Substitutions in a nanobody designed against a Chloroflexota glutamyl-tRNA amidotransferase

The target is a glutamyl-tRNA amidotransferase from a Chloroflexota bacterium, or possibly one domain of it.

Target sequence: MTLMQRIEAAMREAMKARDERRTQTLRMAIAAAQNRRIELRRDLTDDDVVEIVGKQVKQRRESEELFRTGARPELAEREAAEAAILGEFLPEPLAADEIERLVRAAIVDTGAAGPADLGRVMGRVAPQVRGRADGRALSELVRTLLSERGSSG

The starting binder is a nanobody (VHH): QVQLQESGGGSVQAGGSLTLSCAASGYTSSSYVIGWFRQAPGKENEGVAAILISDGRTTYADSVKGRFTISRDNAKDTVYLRMNSLKPEDTAIYYCASKEILYNGIVDGFYWGQGTQVTVSS

This is the structural model for those sequences.
């Protein structure tokens, strides 16, 4: 069963259970996946679906923090609940220390010496963390660690 | 490194207006919430207003809605809090704060300014 099939089945079960929040949340994810399939002009792989769902989770976490910072906790709780529903379909996110360990290993494995080597390090580590870490945050960590390495003679 | 510097605090009579500024620099992502908190003497911190940088959405605490406006100058890395119809209960130290939102809601980088005093006399 593909990841997309699992999401679709979960939405149908939520409809039967009259779970309105779960149904609406999953319907939005399915719509985003359908739009992406049209853009790509090919069927989606499970990796494609993980990327789409991961973006949906991030958007809800952004809204959650907006509402918490602006003292709207009831709205923040709604966003958190939707993010949790979508998160059921993602692999478990990596802890910050595990991401750092993987990045440091990739720097060693590629022989990277400084910031000019960012692309090579990213090419090594990005596949290992797909769907489990933010790509921009990963890139920034790699850049930071390469700057530290480049300062040593 | 993200740096936040507040300015624009001061003393004003009730019914008056002030605009606070938060100069924000060092961001490397577009997924930030920047907002204002305040702490009155003897009270807990409370959120006042926030803006999500990625799409410009704003939200406000009920106690300030309709009186305060948060905005961002896209040509400058500055977030403003325009405070109108000020009341003595708005007296507090106002802090600019920001958070970066990562994948799955992990917050990386929680930054806090030094604060600026706002005093509203009756």
């Amino acid at each position: 069963m593909t990841l997309m099939q699992r999401i679709e089945a979960a939405m149908r079960e939520a409809m039967k259970a009259r779970d309105e929040r779960r149904t609406q949340t999953l319907r939005m994810a399915i719509a985003a996946a359908q739009n992406r399939r049209i853009e790509l002009r090919r069927d989606l792989t499970d990796d494609d679906v993980v990327e789409i769902v991961g973006k949906q989770v991030k958007q809800r976490r952004e809204s959650e923090e907006l509402f918490r910072t602006g003292a709207r906790p009831e709205l923040a709780e709604r966003e958190a609940a939707e993010a949790a529903i979508l998160g059921e379909f993602l692999p478990e996110p990596l802890a910050a220390d595990e991401i750092e360990r993987l990045v440091r290993a990739a720097i060693v494995d590629t022989g990277a010496a400084g910031p000019a080597d960012l692309g090579r390090v990213m090419g090594r580590v990005a596949p290992q963390v797909r769907g489990r870490a933010d790509g921009r945050a990963l890139s920034e960590l790699v850049r930071t660690l390469l700057s530290e390495r480049g300062s040593s003679g | 490194q993200v740096q936040l510097q507040e300015s624009g605090g001061g003393s004003v009579q009730a019914g008056g207006s002030l605009t606070l500024s938060c100069a924000a620099s060092g961001y490397t992502s577009s997924s930030y919430v920047i907002g204002w908190f305040r702490q009155a003497p003897g009270k807990e911190n409370e959120g006042v207003a926030a803006i999500l940088i990625s799409d410009g959405r704003t939200t406000y605490a009920d106690s300030v809605k309709g009186r305060f406006t948060i905005s961002r100058d896209n040509a400058k890395d500055t977030v403003y809090l325009r405070m109108n119809s000020l009341k003595p209960e708005d007296t507090a130290i106002y802090y600019c704060a920001s958070k970066e939102i990562l994948y799955n809601g992990i917050v990386d980088g929680f930054y806090w300014g030094q604060g600026t005093q706002v005093t509203v006399s009756s």

The site comprises a helical stretch of the target from Gly54 to Gly70, loop residues around Arg72, Pro93 and Gly131 to Asp134, and the helical residues Arg136 and Glu140. Numbering is sequential along each chain and follows no antibody scheme. All structures and outcomes here are computed predictions, and real binding may differ. Each trial makes substitutions in the best binder so far, called the template.

Trial 1. Y103S, in CDR3, is predicted to destabilize the complex. Neither the starting binder nor the variant can be placed reliably on the target, so contacts offer no explanation. The starting design remains the template.

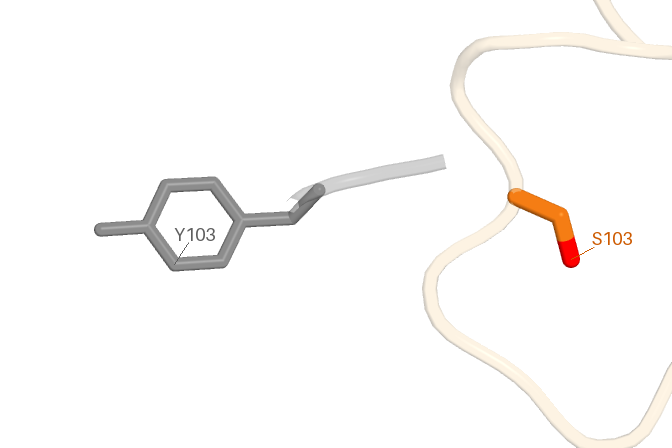
Y103S, with the old binder laid onto the new pose and no target residue near enough to draw; close-ups show old side chains in gray, new ones in orange and target residues in blue. These views use one predicted model apiece and draw its polar contacts as dashes; the text follows the consensus of the predictions, so the two can differ.

Trial 2. N104Y, in CDR3, is a predicted gain. The binder now adopts a defined pose, in which Tyr104 rests against target Gly54, Leu90 and Pro93 and hydrogen-bonds to the backbone of target Gly131. This largely nonpolar patch probably suits an aromatic ring better than a small polar amide. The variant becomes the template.

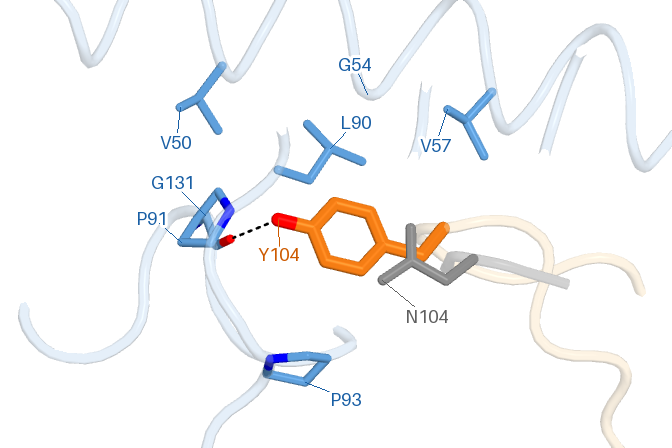
N104Y among target Gly54, Val57, Leu90, Pro93 and Gly131.

Trial 3. T28Q, R57L, K99Y and Y104W, spanning all three CDRs, give a large predicted loss. In the template, Thr28 and Arg57 hydrogen-bond to target Arg136 and Ser63, respectively, Lys99 forms a salt bridge with target Glu65, and Tyr104 occupies the nonpolar patch. The variant alters all these residues and has no reliable pose, so no single substitution can be blamed. None is kept.

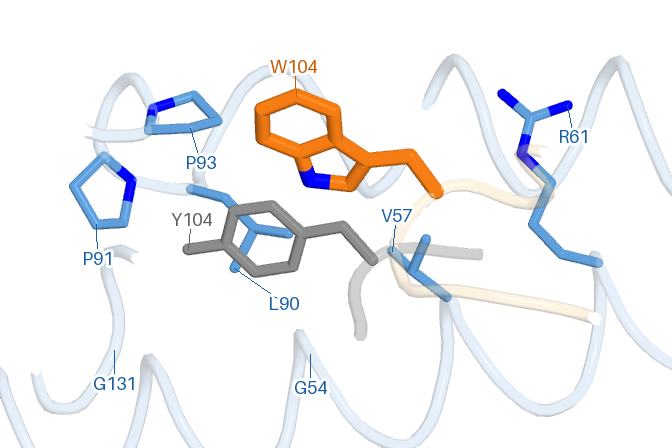
Y104W laid onto the earlier pose, near target Gly54, Val57, Leu90 and Pro93.

Trial 4. G105R, in CDR3, is expected to help. The glycine only grazes target Lys58 and Arg61, whereas the arginine lies against target Pro93. Binder Tyr104 gains contact with target Val57 and a hydrogen bond to the Pro91 backbone, and binder Ile106 meets target Arg61, although binder Val107 leaves target Glu65. With no new salt bridge, the benefit plausibly comes from better seating of the loop. Arg105 is carried forward.

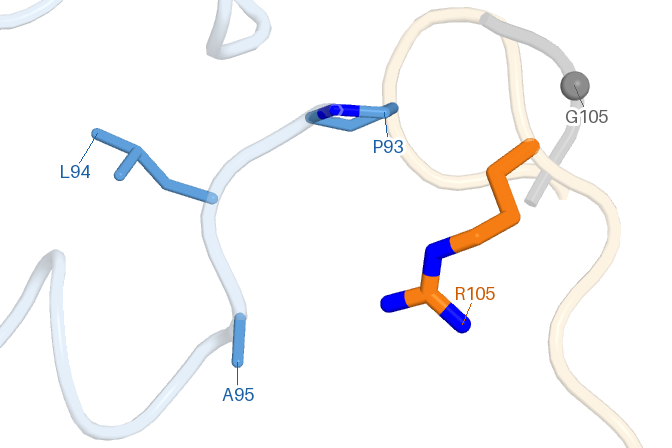
G105R beside target Pro93, Leu94 and Ala95, with the old binder laid onto the new pose.

Trial 5. S31T (CDR1), S54D (CDR2), Y103F and Y104Q (CDR3) are predicted to destabilize the complex greatly. In the template, Ser31 hydrogen-bonds to target Glu62, Ser54 lies near that same acid, Tyr103 covers the target loop from Gly131 to Asp134, and Tyr104 sits on the nonpolar patch. The variant's placement is uncertain. A polar glutamine on the patch or an aspartate near Glu62 could be responsible, but neither is tested alone. The template stands.

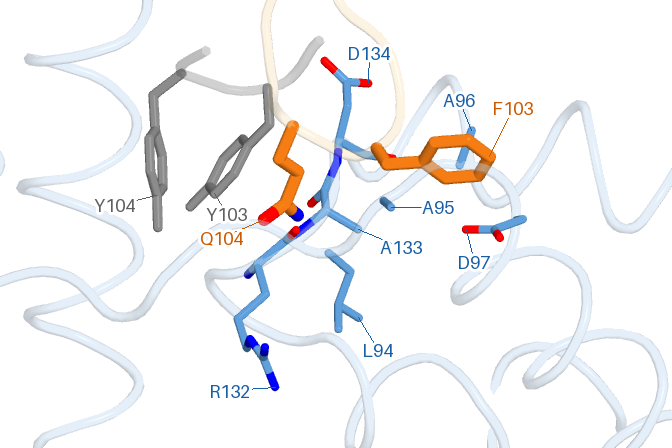
Y104Q and Y103F laid onto the earlier pose, with target Leu94 to Asp97 and Arg132 to Asp134.

Trial 6. The variant with T58Y (CDR2) and G109E (CDR3) is superior by the score. Residue 58 only brushes target Leu66 before and after, and residue 109 has no persistent contact, so direct interactions do not explain the result. Elsewhere, the hydrogen bond to the target Gly131 backbone passes from binder Tyr103 to Tyr104, which also settles against target Gly131 and Arg132. Both substitutions enter the template.

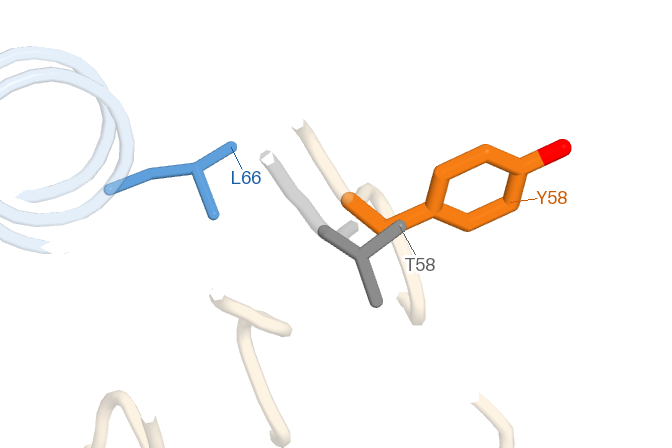
T58Y beside target Leu66.

Trial 7. S30D (CDR1) with K99P (CDR3) is expected to hurt severely. Template Ser30 has only marginal contact with target Arg136, while Lys99 lies along target Glu65 and pairs with its charge. No dependable pose emerges for the variant. Proline cannot form that salt bridge and may distort the base of CDR3, though a contribution from Asp30 is not excluded. Both are discarded.

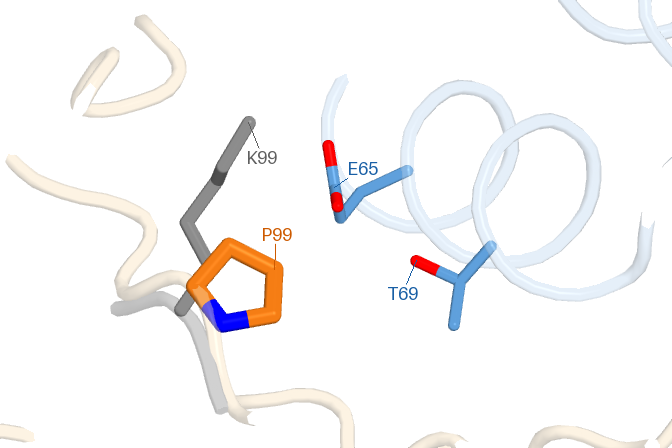
K99P with target Glu65 and Thr69.

Trial 8. K99T alone is a large predicted loss. Threonine still touches target Glu65 but forms no salt bridge. More distant contacts also disappear: binder Thr59 with target Phe67, binder Tyr104 against target Gly131, and the backbone hydrogen bond from binder Ala61 to target Gly70. This suggests that a positive partner for Glu65 helps hold the wider interface in place. The template keeps Lys99.

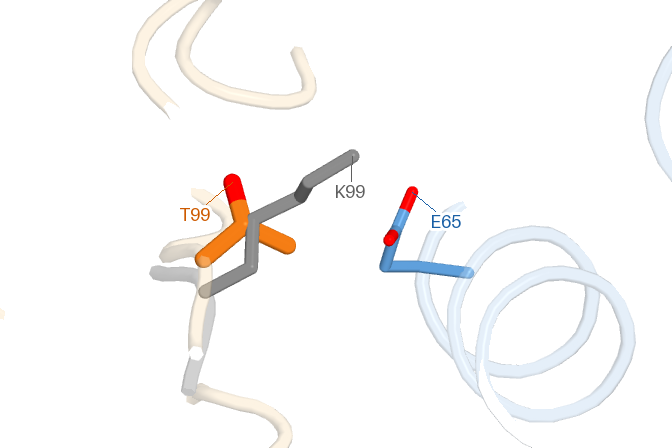
K99T beside target Glu65.

Trial 9. I53K in CDR2, with L102I, V107S and F110R in CDR3, is predicted to stabilize the complex. Where Phe110 rests on target Thr69, Arg110 hydrogen-bonds to it and takes over the Glu65 salt bridge from binder Lys99. The other new side chains make no lasting target contact. Binder Ala50 gains contact with target Leu66 and binder Arg57 a salt bridge with target Glu62, while binder Thr59 and Tyr104 lose contact with target Gly70 and Arg132, respectively. Arg110 shows the clearest change in contacts, but its effect is not isolated. All four substitutions are carried forward.

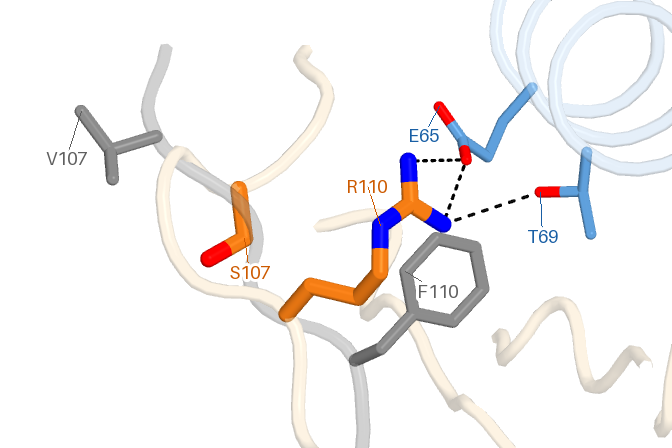
F110R and V107S with target Glu65 and Thr69.

Trial 10. V33N, in CDR1, is far inferior by the score. Valine fits against target Glu65 and Leu66, whereas asparagine hydrogen-bonds to target Thr69 instead. Binder Ala50 also loses Leu66, while binder Ser54 gains a hydrogen bond to target Glu62. The new polar contacts apparently cannot replace nonpolar packing around the leucine. Val33 stays.

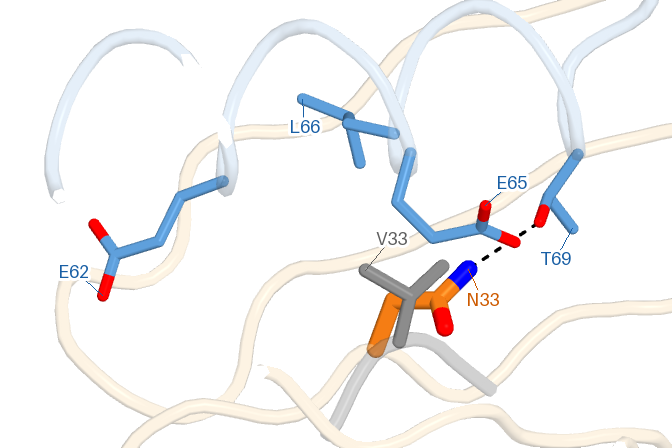
V33N among target Glu62, Glu65, Leu66 and Thr69.

Trial 11. S31N (CDR1), T59D (CDR2), Y103R and R105D (CDR3) amount to a predicted loss. Residue 31 trades target Glu62 for Lys58 and Arg136, and residue 59 gives up target Leu66 while gaining a salt bridge with Arg72. Arg103 pairs with target Glu51 but lacks the tyrosine's packing along the Gly131 loop, and Asp105 no longer reaches target Pro93. Binder Tyr104 loses target Val57, and binder Ile106 loses target Arg61 and Glu64. The lost packing may outweigh the added charge pairs. The template is unchanged.

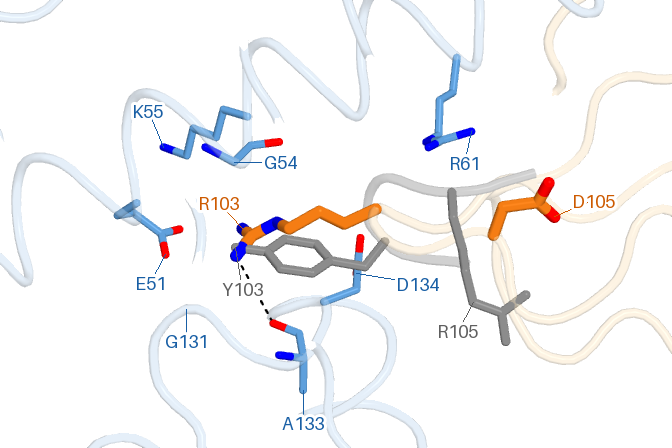
Y103R and R105D with target Glu51, Gly54, Arg61, Gly131 and Asp134.

Trial 12. S29A (CDR1) with K99R (CDR3) is predicted to be roughly neutral. Alanine gives up only glancing contacts with target Ala137 and Glu140. Arg99 stays against target Glu65 and restores a salt bridge there, which may add little because binder Arg110 already supplies one. Neither is adopted.

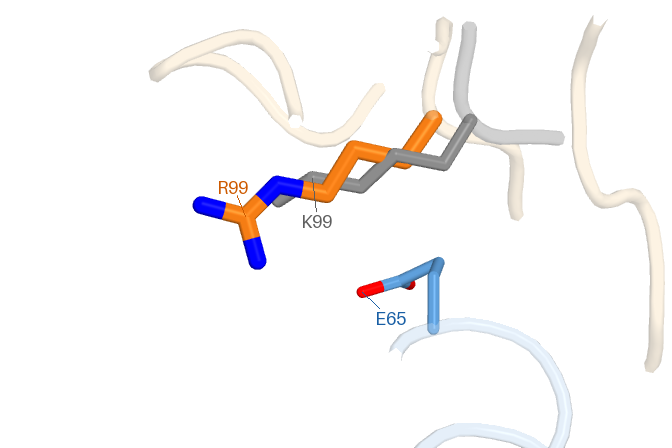
K99R beside target Glu65.

Trial 13. S29K, S31T, Y58D and R105Q, across the three CDRs, are expected to make little difference. Lys29 reaches target Glu140, Thr31 touches target Glu62 without the serine's hydrogen bond, and residue 58 still only skims target Leu66. Gln105 lies on target Pro93 as arginine does, suggesting that packing matters more than positive charge there. The template is retained.

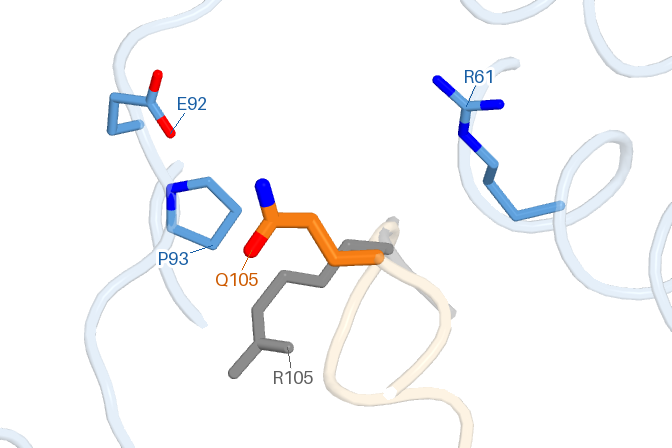
R105Q with target Arg61, Glu92 and Pro93.

Trial 14. K99T with Y103G, both in CDR3, is about level with the template by the score. Thr99 keeps contact with target Glu65 and adds a hydrogen bond to it. The contrast with trial 8 may arise because binder Arg110 now provides the positive partner. Gly103 loses the ring's packing on target Gly131, Ala133 and Asp134, so that packing seems dispensable here, unless the two substitutions offset each other. Neither is carried forward.

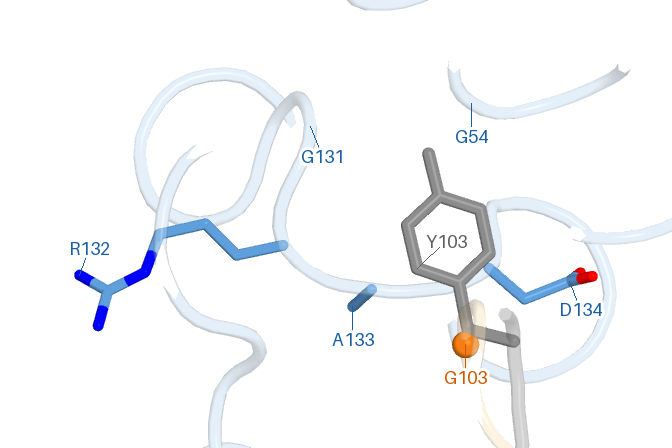
Y103G with target Gly54 and Gly131 to Asp134.

Trial 15. S31V (CDR1), A50T and S54G (CDR2), and R105K (CDR3) are predicted to destabilize the complex strongly. Residue 31 exchanges its hydrogen bond to target Glu62 for contact with Lys58, and residue 54 loses its faint touch on Glu62. Thr50 adds a hydrogen bond to target Thr69, and Lys105 a salt bridge with target Glu92. However, the binder shifts, separating its Val33, Thr59 and Ala61 from target Leu66, Phe67 and Gly70, respectively. Binder Leu52 and Arg57 move onto Leu66, apparently without compensating. The shift cannot be assigned to one substitution, and all are dropped.

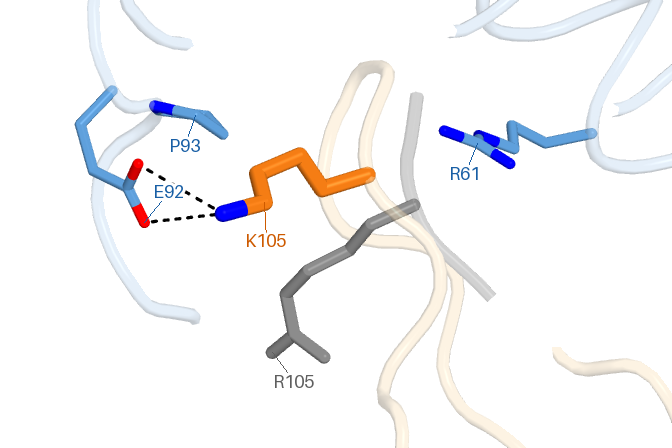
R105K with target Arg61, Glu92 and Pro93.

Trial 16. Y104V, in CDR3, is a predicted gain. Tyrosine contacts target Val57, Lys58 and Leu90 and hydrogen-bonds to the Pro91 backbone. Valine sits against target Val57 and Pro93 and hydrogen-bonds through its own backbone to target Arg61. Binder Tyr103 gains contact with target Gly54 and a hydrogen bond to the Gly131 backbone, and binder Ser30 bonds to target Arg136, although binder Arg105 leaves Pro93. A compact nonpolar side chain probably lets the loop settle more favorably on the patch. The variant becomes the template.

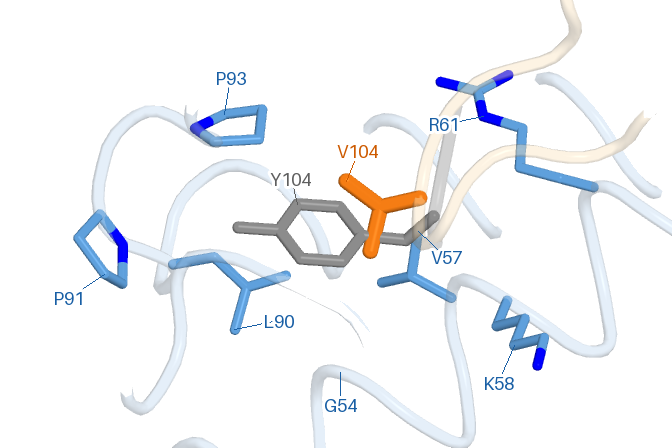
Y104V among target Val57, Lys58, Arg61, Leu90, Pro91 and Pro93.

The best design overall comes from trial 16 and carries I53K, T58Y, L102I, N104V, G105R, V107S, G109E and F110R. It is far superior to the start by the score, and its interface is predicted with confidence.

Final sequence: QVQLQESGGGSVQAGGSLTLSCAASGYTSSSYVIGWFRQAPGKENEGVAAILKSDGRYTYADSVKGRFTISRDNAKDTVYLRMNSLKPEDTAIYYCASKEIIYVRISDERYWGQGTQVTVSS

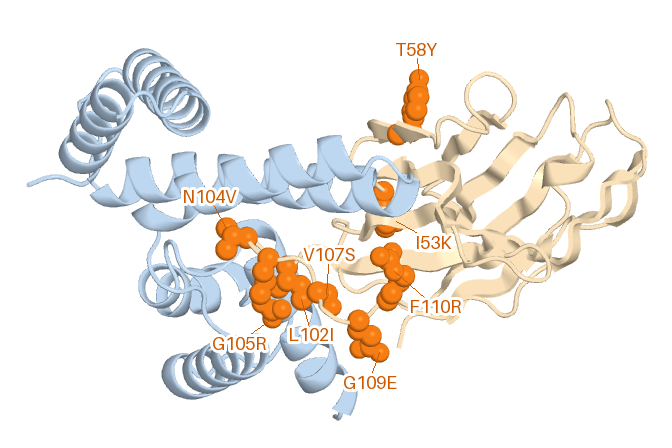
The final complex, with the target in pale blue, the binder in pale orange and side chains that differ from the start as orange spheres.

The predictions favor a binder that covers the target's nonpolar surfaces and pairs with the acids beside them. At binder position 104, facing target Val57 and Pro93, valine is preferred to tyrosine, and tyrosine to asparagine. Small nonpolar side chains at binder 33 and 50 suit target Leu66 and Thr69, supported by binder Phe37 and Thr59 and by the backbone bond from binder Ala61 to target Gly70. Binder Leu52, Ile101 and Ile106 line the same helix, although no trial varies them.

Target Glu65 appears to need a positive partner, from binder Lys99 or Arg110, while binder Arg57 engages target Glu62 and Ser63. At binder 105, arginine is favored over glycine, and glutamine seems tolerated. Binder positions 29 and 58 appear permissive, as does 103 in the context of trial 14. The predictions disfavor a polar amide at 33 or 104, leaving Glu65 without a countercharge, and gaining hydrogen bonds or salt bridges at the expense of packing along the helix.